# Binder design against a bacterial TfoX/Sxy family protein

The target, a TfoX/Sxy family protein or possibly one domain of it: MNDLLAGLPALTHRRMFGAYGLYSAGRFFAIIDDGTLYLKADEALKEEFKEAGSIVFSYPMKDGEVATLNYWSLPEEALEDHELAKVWALKSIAIANPPKKR

The starting nanobody, numbered sequentially along the chain like the target: QVQLVESGGGVVQPGRSLRLSCAASGSVSSIDIIGWYRQAPGKQRELVASIFIPDDSINYADSVKGRFTISRDNSKNTMYLQMNSLKPEDTAVYYCYAVLPSPSGRPSEGADNYWGQGTQVTVSS

The two are predicted to dock like this:
Amino acid sequence: MNDLLAGLPALTHRRMFGAYGLYSAGRFFAIIDDGTLYLKADEALKEEFKEAGSIVFSYPMKDGEVATLNYWSLPEEALEDHELAKVWALKSIAIANPPKKR
Amino acid sequence: QVQLVESGGGVVQPGRSLRLSCAASGSVSSIDIIGWYRQAPGKQRELVASIFIPDDSINYADSVKGRFTISRDNSKNTMYLQMNSLKPEDTAVYYCYAVLPSPSGRPSEGADNYWGQGTQVTVSS
């Protein structure tokens, strides 16, 4: 997964609730869970993900309910196309919140 | 380990406002998601609002968009839910919840969910 995104500026990661979060130059833009890359979306970008067949990131609540975050799986066509994968990732980075001073 | 304590519930007339608070203590720096669920009598628990802390994004249920606002005061480890234009349909027990990393590390097995005791909100004429 990390090799697919090689070349993004200042790529770093952190562990979070059973997954990894990815930053590019301090912008949180992706979640990796069980080998699947999920990319941050806004209302417009999520429609592009949906048209490409992407699946929304979800996680279980303790009482059996499932919750979601507006993060969408990398389209299948990009899994074998590093340039297309970077195009999608850069879209998510562009809408990500700027780095915090905190 | 996180402890969550809600306050601010009550009985109000339709069209009025309430502000709920959720004070968090314990391992609060590890919280990845914090938010509010509600459960009306005889209904399933439903999401009201949540904050994904790493990116500060906020999610609202469609039924409350434009009327409710979730916010945080990091200096006090407190989350708020401002509820305006209350309707009888908003009557429920409101629960604060938090999601933290689990030692096992997998979302399907591993996220630790913490819930407050709940606070009753009743909107009645």

Nothing here has been made or tested in a laboratory, and all structures and effects on binding are predictions.

Round 1. The nanobody takes three swaps: aspartate 55 to leucine in CDR2, and valine 99 to glutamine and proline 107 to serine in CDR3. They are expected to hurt binding badly. Asp55 forms a salt bridge with the target's Lys40 and a hydrogen bond with its Tyr71, and leucine can supply neither. Val99 and Pro107 rest against the target's Phe17 and Gly18. The variant cannot be placed reliably, so its contacts are unknown, and the starting design stays.

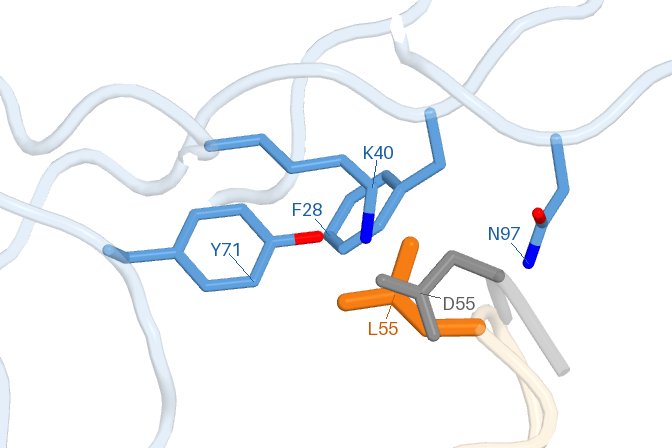
Aspartate 55 to leucine, with the old side chain gray, the new one orange, and the target's Phe28, Lys40, Tyr71 and Asn97 blue. Each close-up shows one of several predicted models, with close polar atoms joined by dashes; the text follows the consensus of the predictions, so the two can differ.

Round 2. Aspartate 56 to arginine in CDR2 comes with aspartate 112 to tyrosine and asparagine 113 to arginine in CDR3. The set is expected to help. Arg113 trades hydrogen bonds to the target's Lys62 for salt bridges with its Asp63 and Glu65, while Tyr112 lies against that lysine, which the aspartate only grazed. Arg56 gives up a salt bridge with the target's Lys100, but stays against it and hydrogen bonds to the backbone of nearby Pro98. The nanobody also shifts position. Matching the acidic pair is a plausible source of the gain, and all three swaps are carried forward.

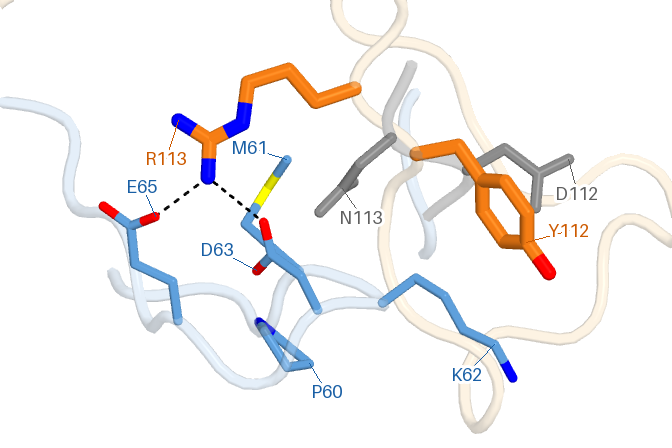
Asparagine 113 to arginine and aspartate 112 to tyrosine, beside target residues Pro60 through Asp63 and Glu65.

Round 3. Phenylalanine 52 to methionine and proline 54 to phenylalanine, both in CDR2, join arginine 113 to asparagine. Compared with the best design so far, this is expected to hurt. The binder's Phe52 sits among the target's Met16, Phe17, Phe28, Leu69 and Tyr71, whereas methionine reaches only Leu69. Phe54 covers part of that greasy patch, but Asn113 loses the salt bridges to the acidic pair. The losses seem to outweigh the new ring, and the swaps are dropped.

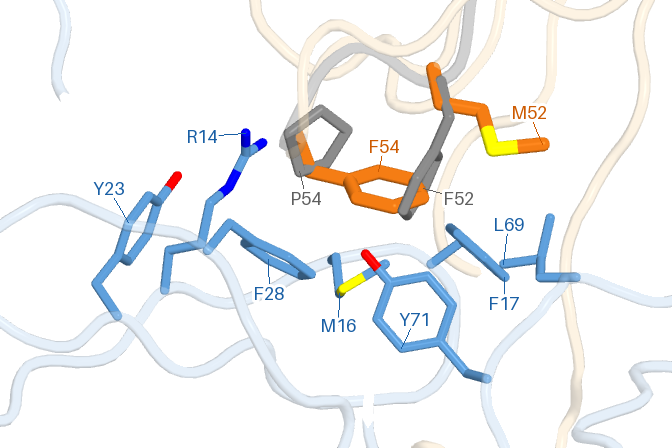
Proline 54 to phenylalanine and phenylalanine 52 to methionine, near the target's Met16, Phe17, Phe28, Leu69 and Tyr71.

Round 4. With aspartate 32 to asparagine in CDR1 and phenylalanine 52 to alanine, binding is expected to suffer greatly. Asn32 keeps a hydrogen bond to the backbone of the target's Phe17 but, lacking a charge, loses the salt bridge with its Arg14. Ala52 makes no lasting contact, probably because a methyl group is too small to replace the ring. Neither swap is kept.

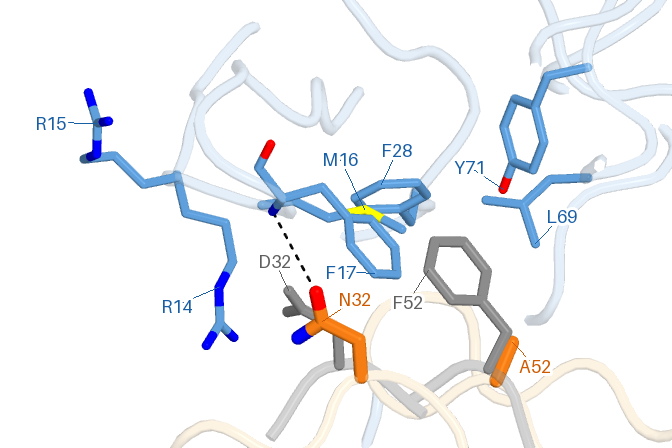
Aspartate 32 to asparagine and phenylalanine 52 to alanine, with the target's Arg14, Phe17, Phe28, Leu69 and Tyr71.

Round 5. Aspartate 55 to arginine is combined with two CDR3 swaps, leucine 100 to glutamate and glutamate 109 to isoleucine. These are expected to hurt a great deal. No dependable model of the complex emerges. The old CDR3 side chains only skim the target, so suspicion falls on position 55, where a positive charge would replace the partner of the target's Lys40. The variant is discarded.

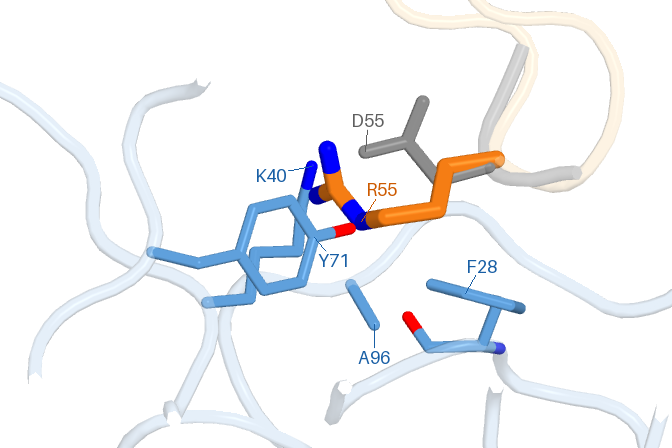
Aspartate 55 to arginine, laid onto the earlier design's pose, near the target's Phe28, Lys40, Tyr71 and Ala96.

Round 6. The swaps are arginine 56 to aspartate, alanine 111 to glycine in CDR3, and tyrosine 112 to aspartate. The expected harm is large. Ala111 nestles against the target's Phe17, Tyr59 and Met61, and its backbone hydrogen bonds to that of Pro60 and Lys62. Gly111 and Asp112 both lose their hold, the nanobody shifts, and its Arg113 loses its salt bridges. Asp56 regains the bridge to the target's Lys100, but that apparently cannot make up for a loosened CDR3. The best design so far stands.

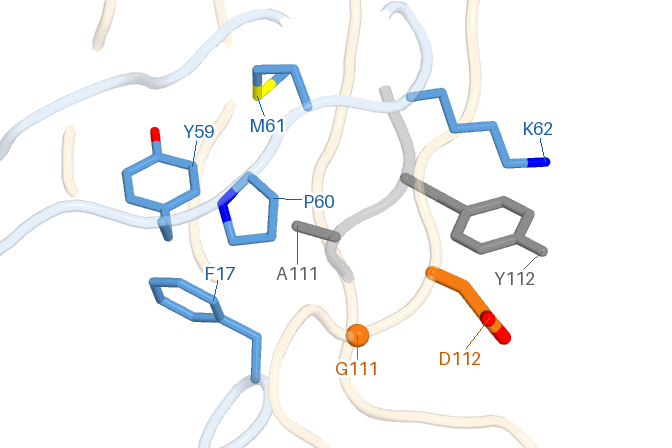
Alanine 111 to glycine and tyrosine 112 to aspartate, beside the target's Phe17 and Tyr59 through Lys62.

Round 7. Proline 54 to serine, proline 101 to isoleucine in CDR3, and glutamate 109 to glutamine are expected to hurt severely. The binder's Pro54 touches the target's Arg14 and Phe28, and its Pro101 touches Phe17. Prolines also restrain the backbone, so replacing both may loosen the loops. The variant's position is too uncertain to check this, and it is set aside.

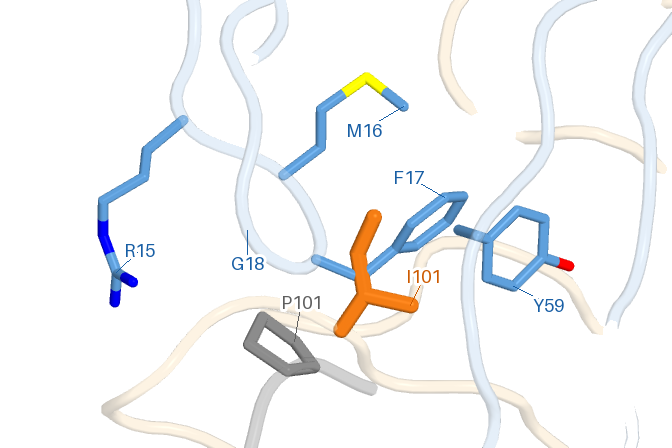
Proline 101 to isoleucine, laid onto the earlier design's pose, with the target's Arg15 through Gly18 and Tyr59.

Round 8. Phenylalanine 52 to isoleucine is paired with proline 54 to tyrosine, and the pair is expected to hurt. Like methionine, Ile52 touches only the target's Leu69. Tyr54 reaches the target's Arg14, Met16 and Phe28, while the binder's Ser57 gains a hydrogen bond to Lys40 and its Asp32 loses the bridge to Arg14. Hydrophobicity alone seems insufficient at position 52, where a flat ring covers more surface. Both swaps are dropped.

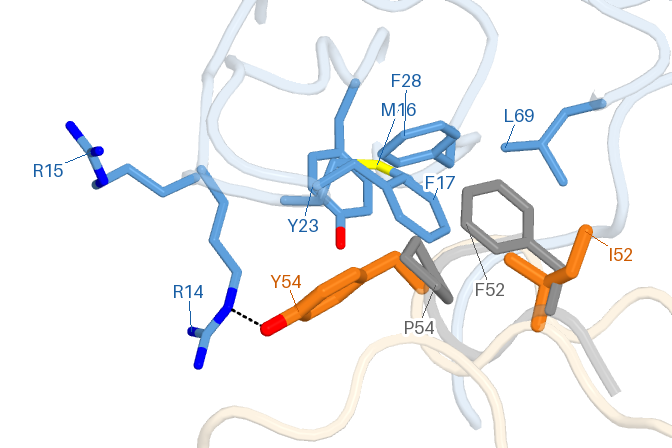
Proline 54 to tyrosine and phenylalanine 52 to isoleucine, near the target's Arg14, Met16, Phe17, Phe28 and Leu69.

Round 9. Arginine 56 to leucine, proline 107 to tyrosine and glutamate 109 to tyrosine go in together. Expected binding is hurt heavily. Leu56 still leans on the target's Lys100 but cannot donate the hydrogen bond to Pro98. Tyr107 meets the target's Gly18 through a backbone hydrogen bond, and Tyr109 finds no stable partner. The nanobody moves, and its Ala111 loses the target's Tyr59 and Pro60, suggesting that the added bulk unsettles CDR3. None is retained.

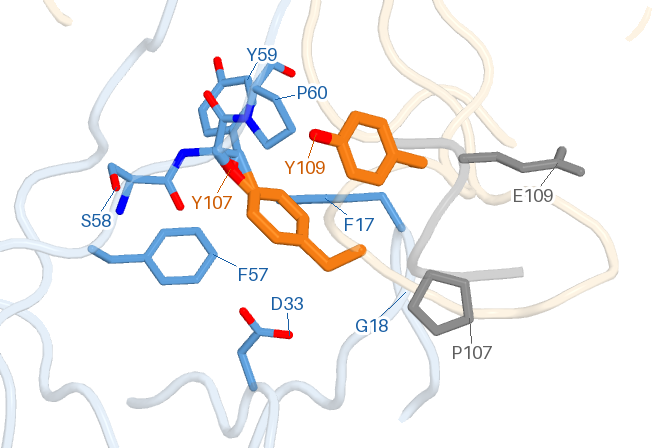
Proline 107 to tyrosine and glutamate 109 to tyrosine, with the target's Phe17, Gly18, Asp33, Tyr59 and Pro60.

Round 10. Proline 54 to phenylalanine accompanies valine 99 to lysine and alanine 111 to serine. The combination is expected to hurt sharply. No trustworthy placement is found. Val99 and Ala111 both touch the target's Met61, so a charge and a hydroxyl may be poor matches for this nonpolar surface. Phe54 was compatible with a modelled complex in round 3, making it a weaker suspect. The best design so far is unchanged.

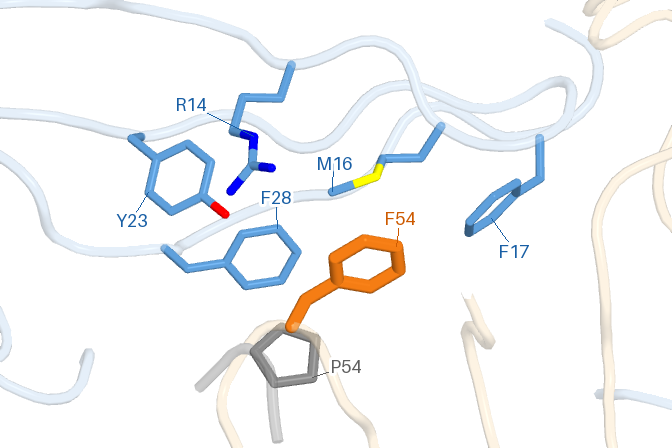
Proline 54 to phenylalanine, among the target's Arg14, Met16, Phe17, Tyr23 and Phe28.

Round 11. Aspartate 32 to glutamine, serine 57 to isoleucine in CDR2, and alanine 111 to glycine are expected to do major harm. Ser57 is peripheral, but the other swaps remove the charge facing the target's Arg14 and the methyl group beside its Tyr59 and Met61. The new contacts cannot be modelled reliably, though the result echoes round 6, which also had Gly111. These swaps go no further.

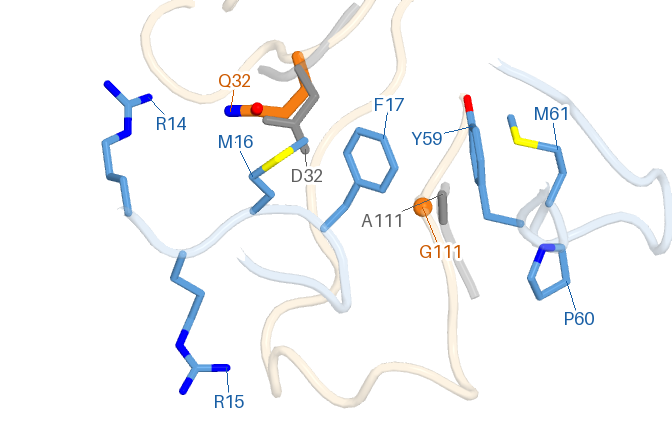
Alanine 111 to glycine and aspartate 32 to glutamine, near the target's Arg14, Phe17, Tyr59, Pro60 and Met61.

Round 12. Serine 57 to tyrosine is tried with glycine 105 to glutamate and alanine 111 to tryptophan in CDR3. Together they are expected to hurt considerably. The binder's Ser57 and Gly105 only brush the target, whereas Ala111 lies close enough for backbone pairing. Tryptophan may be too large for that space, but the variant has no credible position to confirm it, and is abandoned.

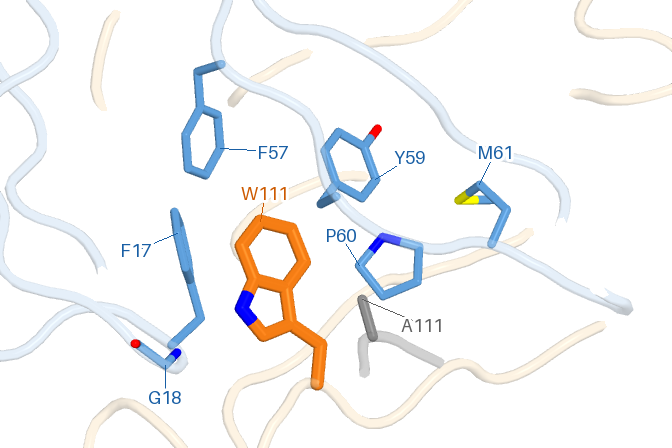
Alanine 111 to tryptophan, beside the target's Phe17, Phe57, Tyr59, Pro60 and Met61.

Round 13. For phenylalanine 52 to tyrosine, aspartate 55 to glycine and proline 107 to glutamate, the expected damage is severe. How this variant would dock is unresolved. Glycine removes the carboxylate serving the target's Lys40 and Tyr71, tyrosine adds a hydroxyl at a largely nonpolar patch, and glutamate brings a charge near the target's Gly18. Any of these could contribute, and all are dropped.

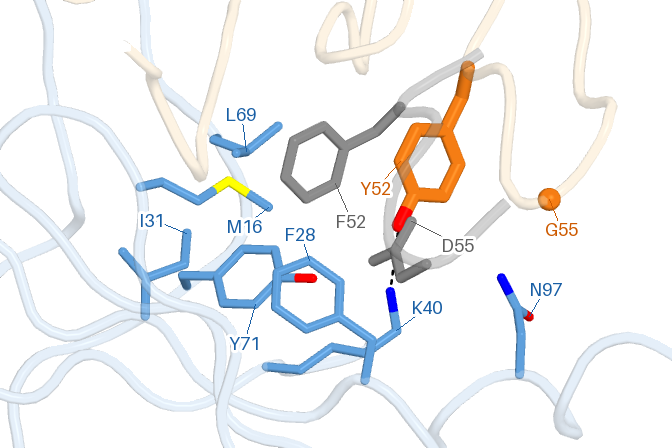
Phenylalanine 52 to tyrosine and aspartate 55 to glycine, with the target's Phe28, Ile31, Lys40, Leu69 and Tyr71.

Round 14. Aspartate 32 to leucine, proline 54 to alanine and aspartate 55 to leucine are expected to hurt badly. The swaps remove the binder's partners for the target's Arg14 and Lys40 and shrink a side chain beside its Phe28. As with every replacement of Asp55, no reliable complex results, which suggests that this residue is an anchor. The best design so far remains.

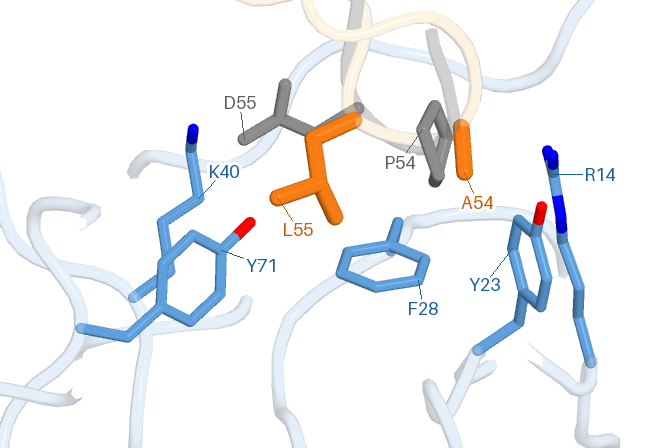
Aspartate 55 to leucine and proline 54 to alanine, laid onto the earlier design's pose, near the target's Arg14, Phe28, Lys40 and Tyr71.

Round 15. Aspartate 32 to phenylalanine is paired with proline 54 to tryptophan. This is expected to help. Trp54 spreads over the target's Met16, Phe17, Phe28 and Ile31. The nanobody shifts, and its Phe52 leaves Met16 and Phe17 while picking up Ile31. Phe32 gives up the salt bridge with the target's Arg14 and settles against Tyr59. The new hydrophobic contacts appear to outweigh the lost charge pair, perhaps because Phe52 remains alongside the new ring, unlike in rounds 3 and 8. Both swaps enter the best design so far.

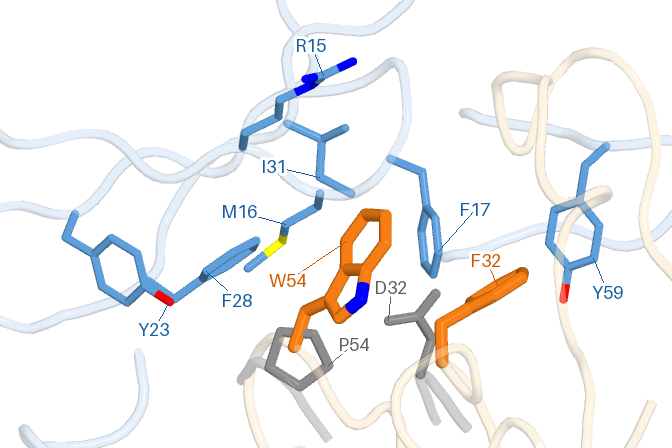
Proline 54 to tryptophan and aspartate 32 to phenylalanine, with the target's Met16, Phe17, Phe28, Ile31 and Tyr59.

Round 16. Arginine 56 to glutamine and arginine 113 to leucine are expected to hurt. Gln56 loses the hydrogen bond to the target's Pro98 and only grazes its Asn97 and Lys100. Leu113 keeps contact with the target's Met61 but cannot pair with Asp63 and Glu65, and the binder's Tyr112 slips off Lys62. Arginine seems to suit both sites by combining reach with a charged, hydrogen-bonding tip, so both arginines stay.

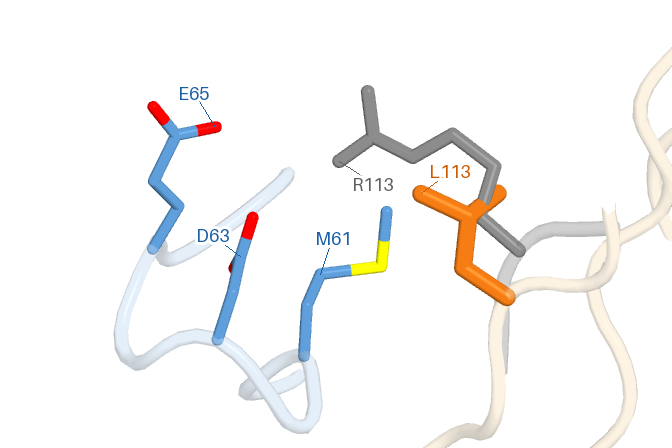
Arginine 113 to leucine, beside the target's Met61, Asp63 and Glu65.

Round 17. Three CDR2 swaps come together: phenylalanine 52 to isoleucine, tryptophan 54 to phenylalanine and arginine 56 to aspartate. Binding is expected to suffer. Ile52 again touches only the target's Leu69. Phe54 extends to Leu69 and Tyr71 but lets go of Phe17, and Asp56 lies against the target's Lys100 without a salt bridge or the bond to Pro98. Contacts gained elsewhere, such as the binder's Phe32 on the target's Phe17, apparently do not compensate. The swaps are not kept.

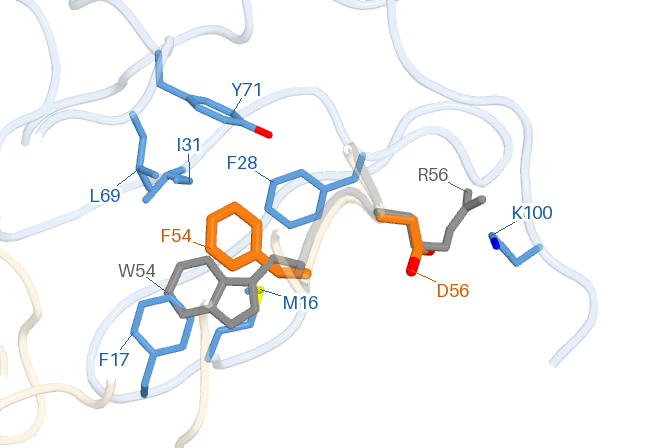
Tryptophan 54 to phenylalanine and arginine 56 to aspartate, with the target's Met16, Phe17, Phe28, Ile31, Tyr71 and Lys100.

Round 18. In CDR3, the swaps are leucine 100 to isoleucine, arginine 106 to tyrosine and glutamate 109 to leucine. They are expected to help. Tyr106 forfeits salt bridges with the target's Asp33 and Asp34, but still lies against both and against Gly18, and adds Ala19. Leu109 reaches the target's Asp34, the binder's Gly105 gains a backbone hydrogen bond with Gly18, and Ile100, like the leucine before it, makes no lasting contact. A closer fit, with one less negative charge near the aspartates, may explain the gain. All three are carried forward.

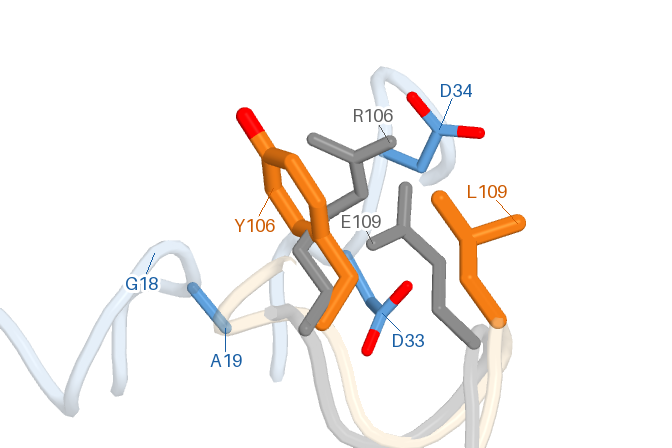
Arginine 106 to tyrosine and glutamate 109 to leucine, beside the target's Gly18, Ala19, Asp33 and Asp34.

Round 19. Arginine 56 to glycine, valine 99 to isoleucine and tyrosine 106 to methionine are expected to hurt. Gly56 loses the target's Pro98 and Lys100, Ile99 keeps its Tyr59 but loses Met61, and Met106 no longer reaches its Ala19. The binder's Pro101 also comes away from the target's Phe17. These scattered losses probably add up, and the round 18 design stays.

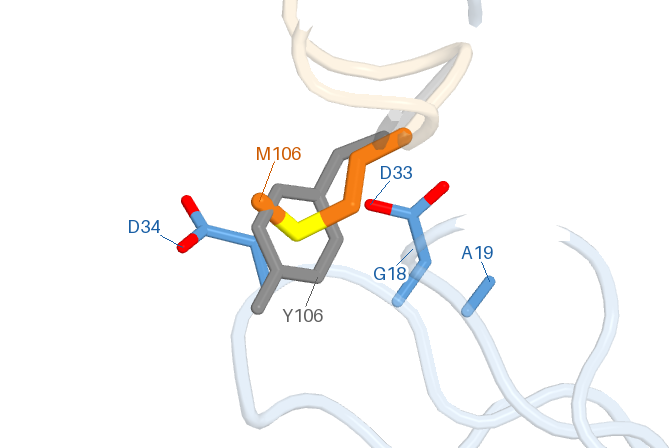
Tyrosine 106 to methionine, near the target's Gly18, Ala19, Asp33 and Asp34.

The best design overall carries the swaps from rounds 2, 15 and 18, and is predicted to bind far better than the start, with a confidently modelled interface: QVQLVESGGGVVQPGRSLRLSCAASGSVSSIFIIGWYRQAPGKQRELVASIFIWDRSINYADSVKGRFTISRDNSKNTMYLQMNSLKPEDTAVYYCYAVIPSPSGYPSLGAYRYWGQGTQVTVSS

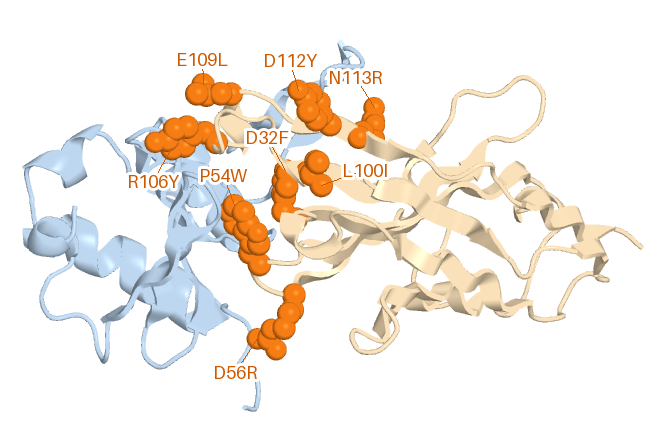
The whole final complex, with the target pale blue, the binder pale orange, and side chains that differ from the start as orange spheres.

The predictions favor aromatic side chains over the target's hydrophobic surface: the binder's Trp54 on Met16, Phe17, Phe28 and Ile31, its Phe52 on Ile31, Leu69 and Tyr71, and its Phe32 on Tyr59. Beside these, they favor an aspartate at binder position 55 for the target's Lys40 and Tyr71, and an arginine at 56 to reach the backbone of Pro98.

In CDR3, they favor small nonpolar residues at 99 and 111, where the target's Tyr59 to Lys62 stretch lies close, with Tyr112 against its Lys62 and Arg113 facing its Asp63 and Glu65. The binder's Tyr106 and Leu109 cover the target's surface around Gly18 and Asp34.

Since every round combines swaps, these individual preferences are inferences. The predictions argue against replacing the binder's Phe52, Asp55 or Ala111, putting polar side chains at position 99, or removing the arginines at 56 and 113. They do not require keeping every salt bridge, as those to the target's Arg14, Asp33, Asp34 and Lys100 are all given up in rounds expected to help.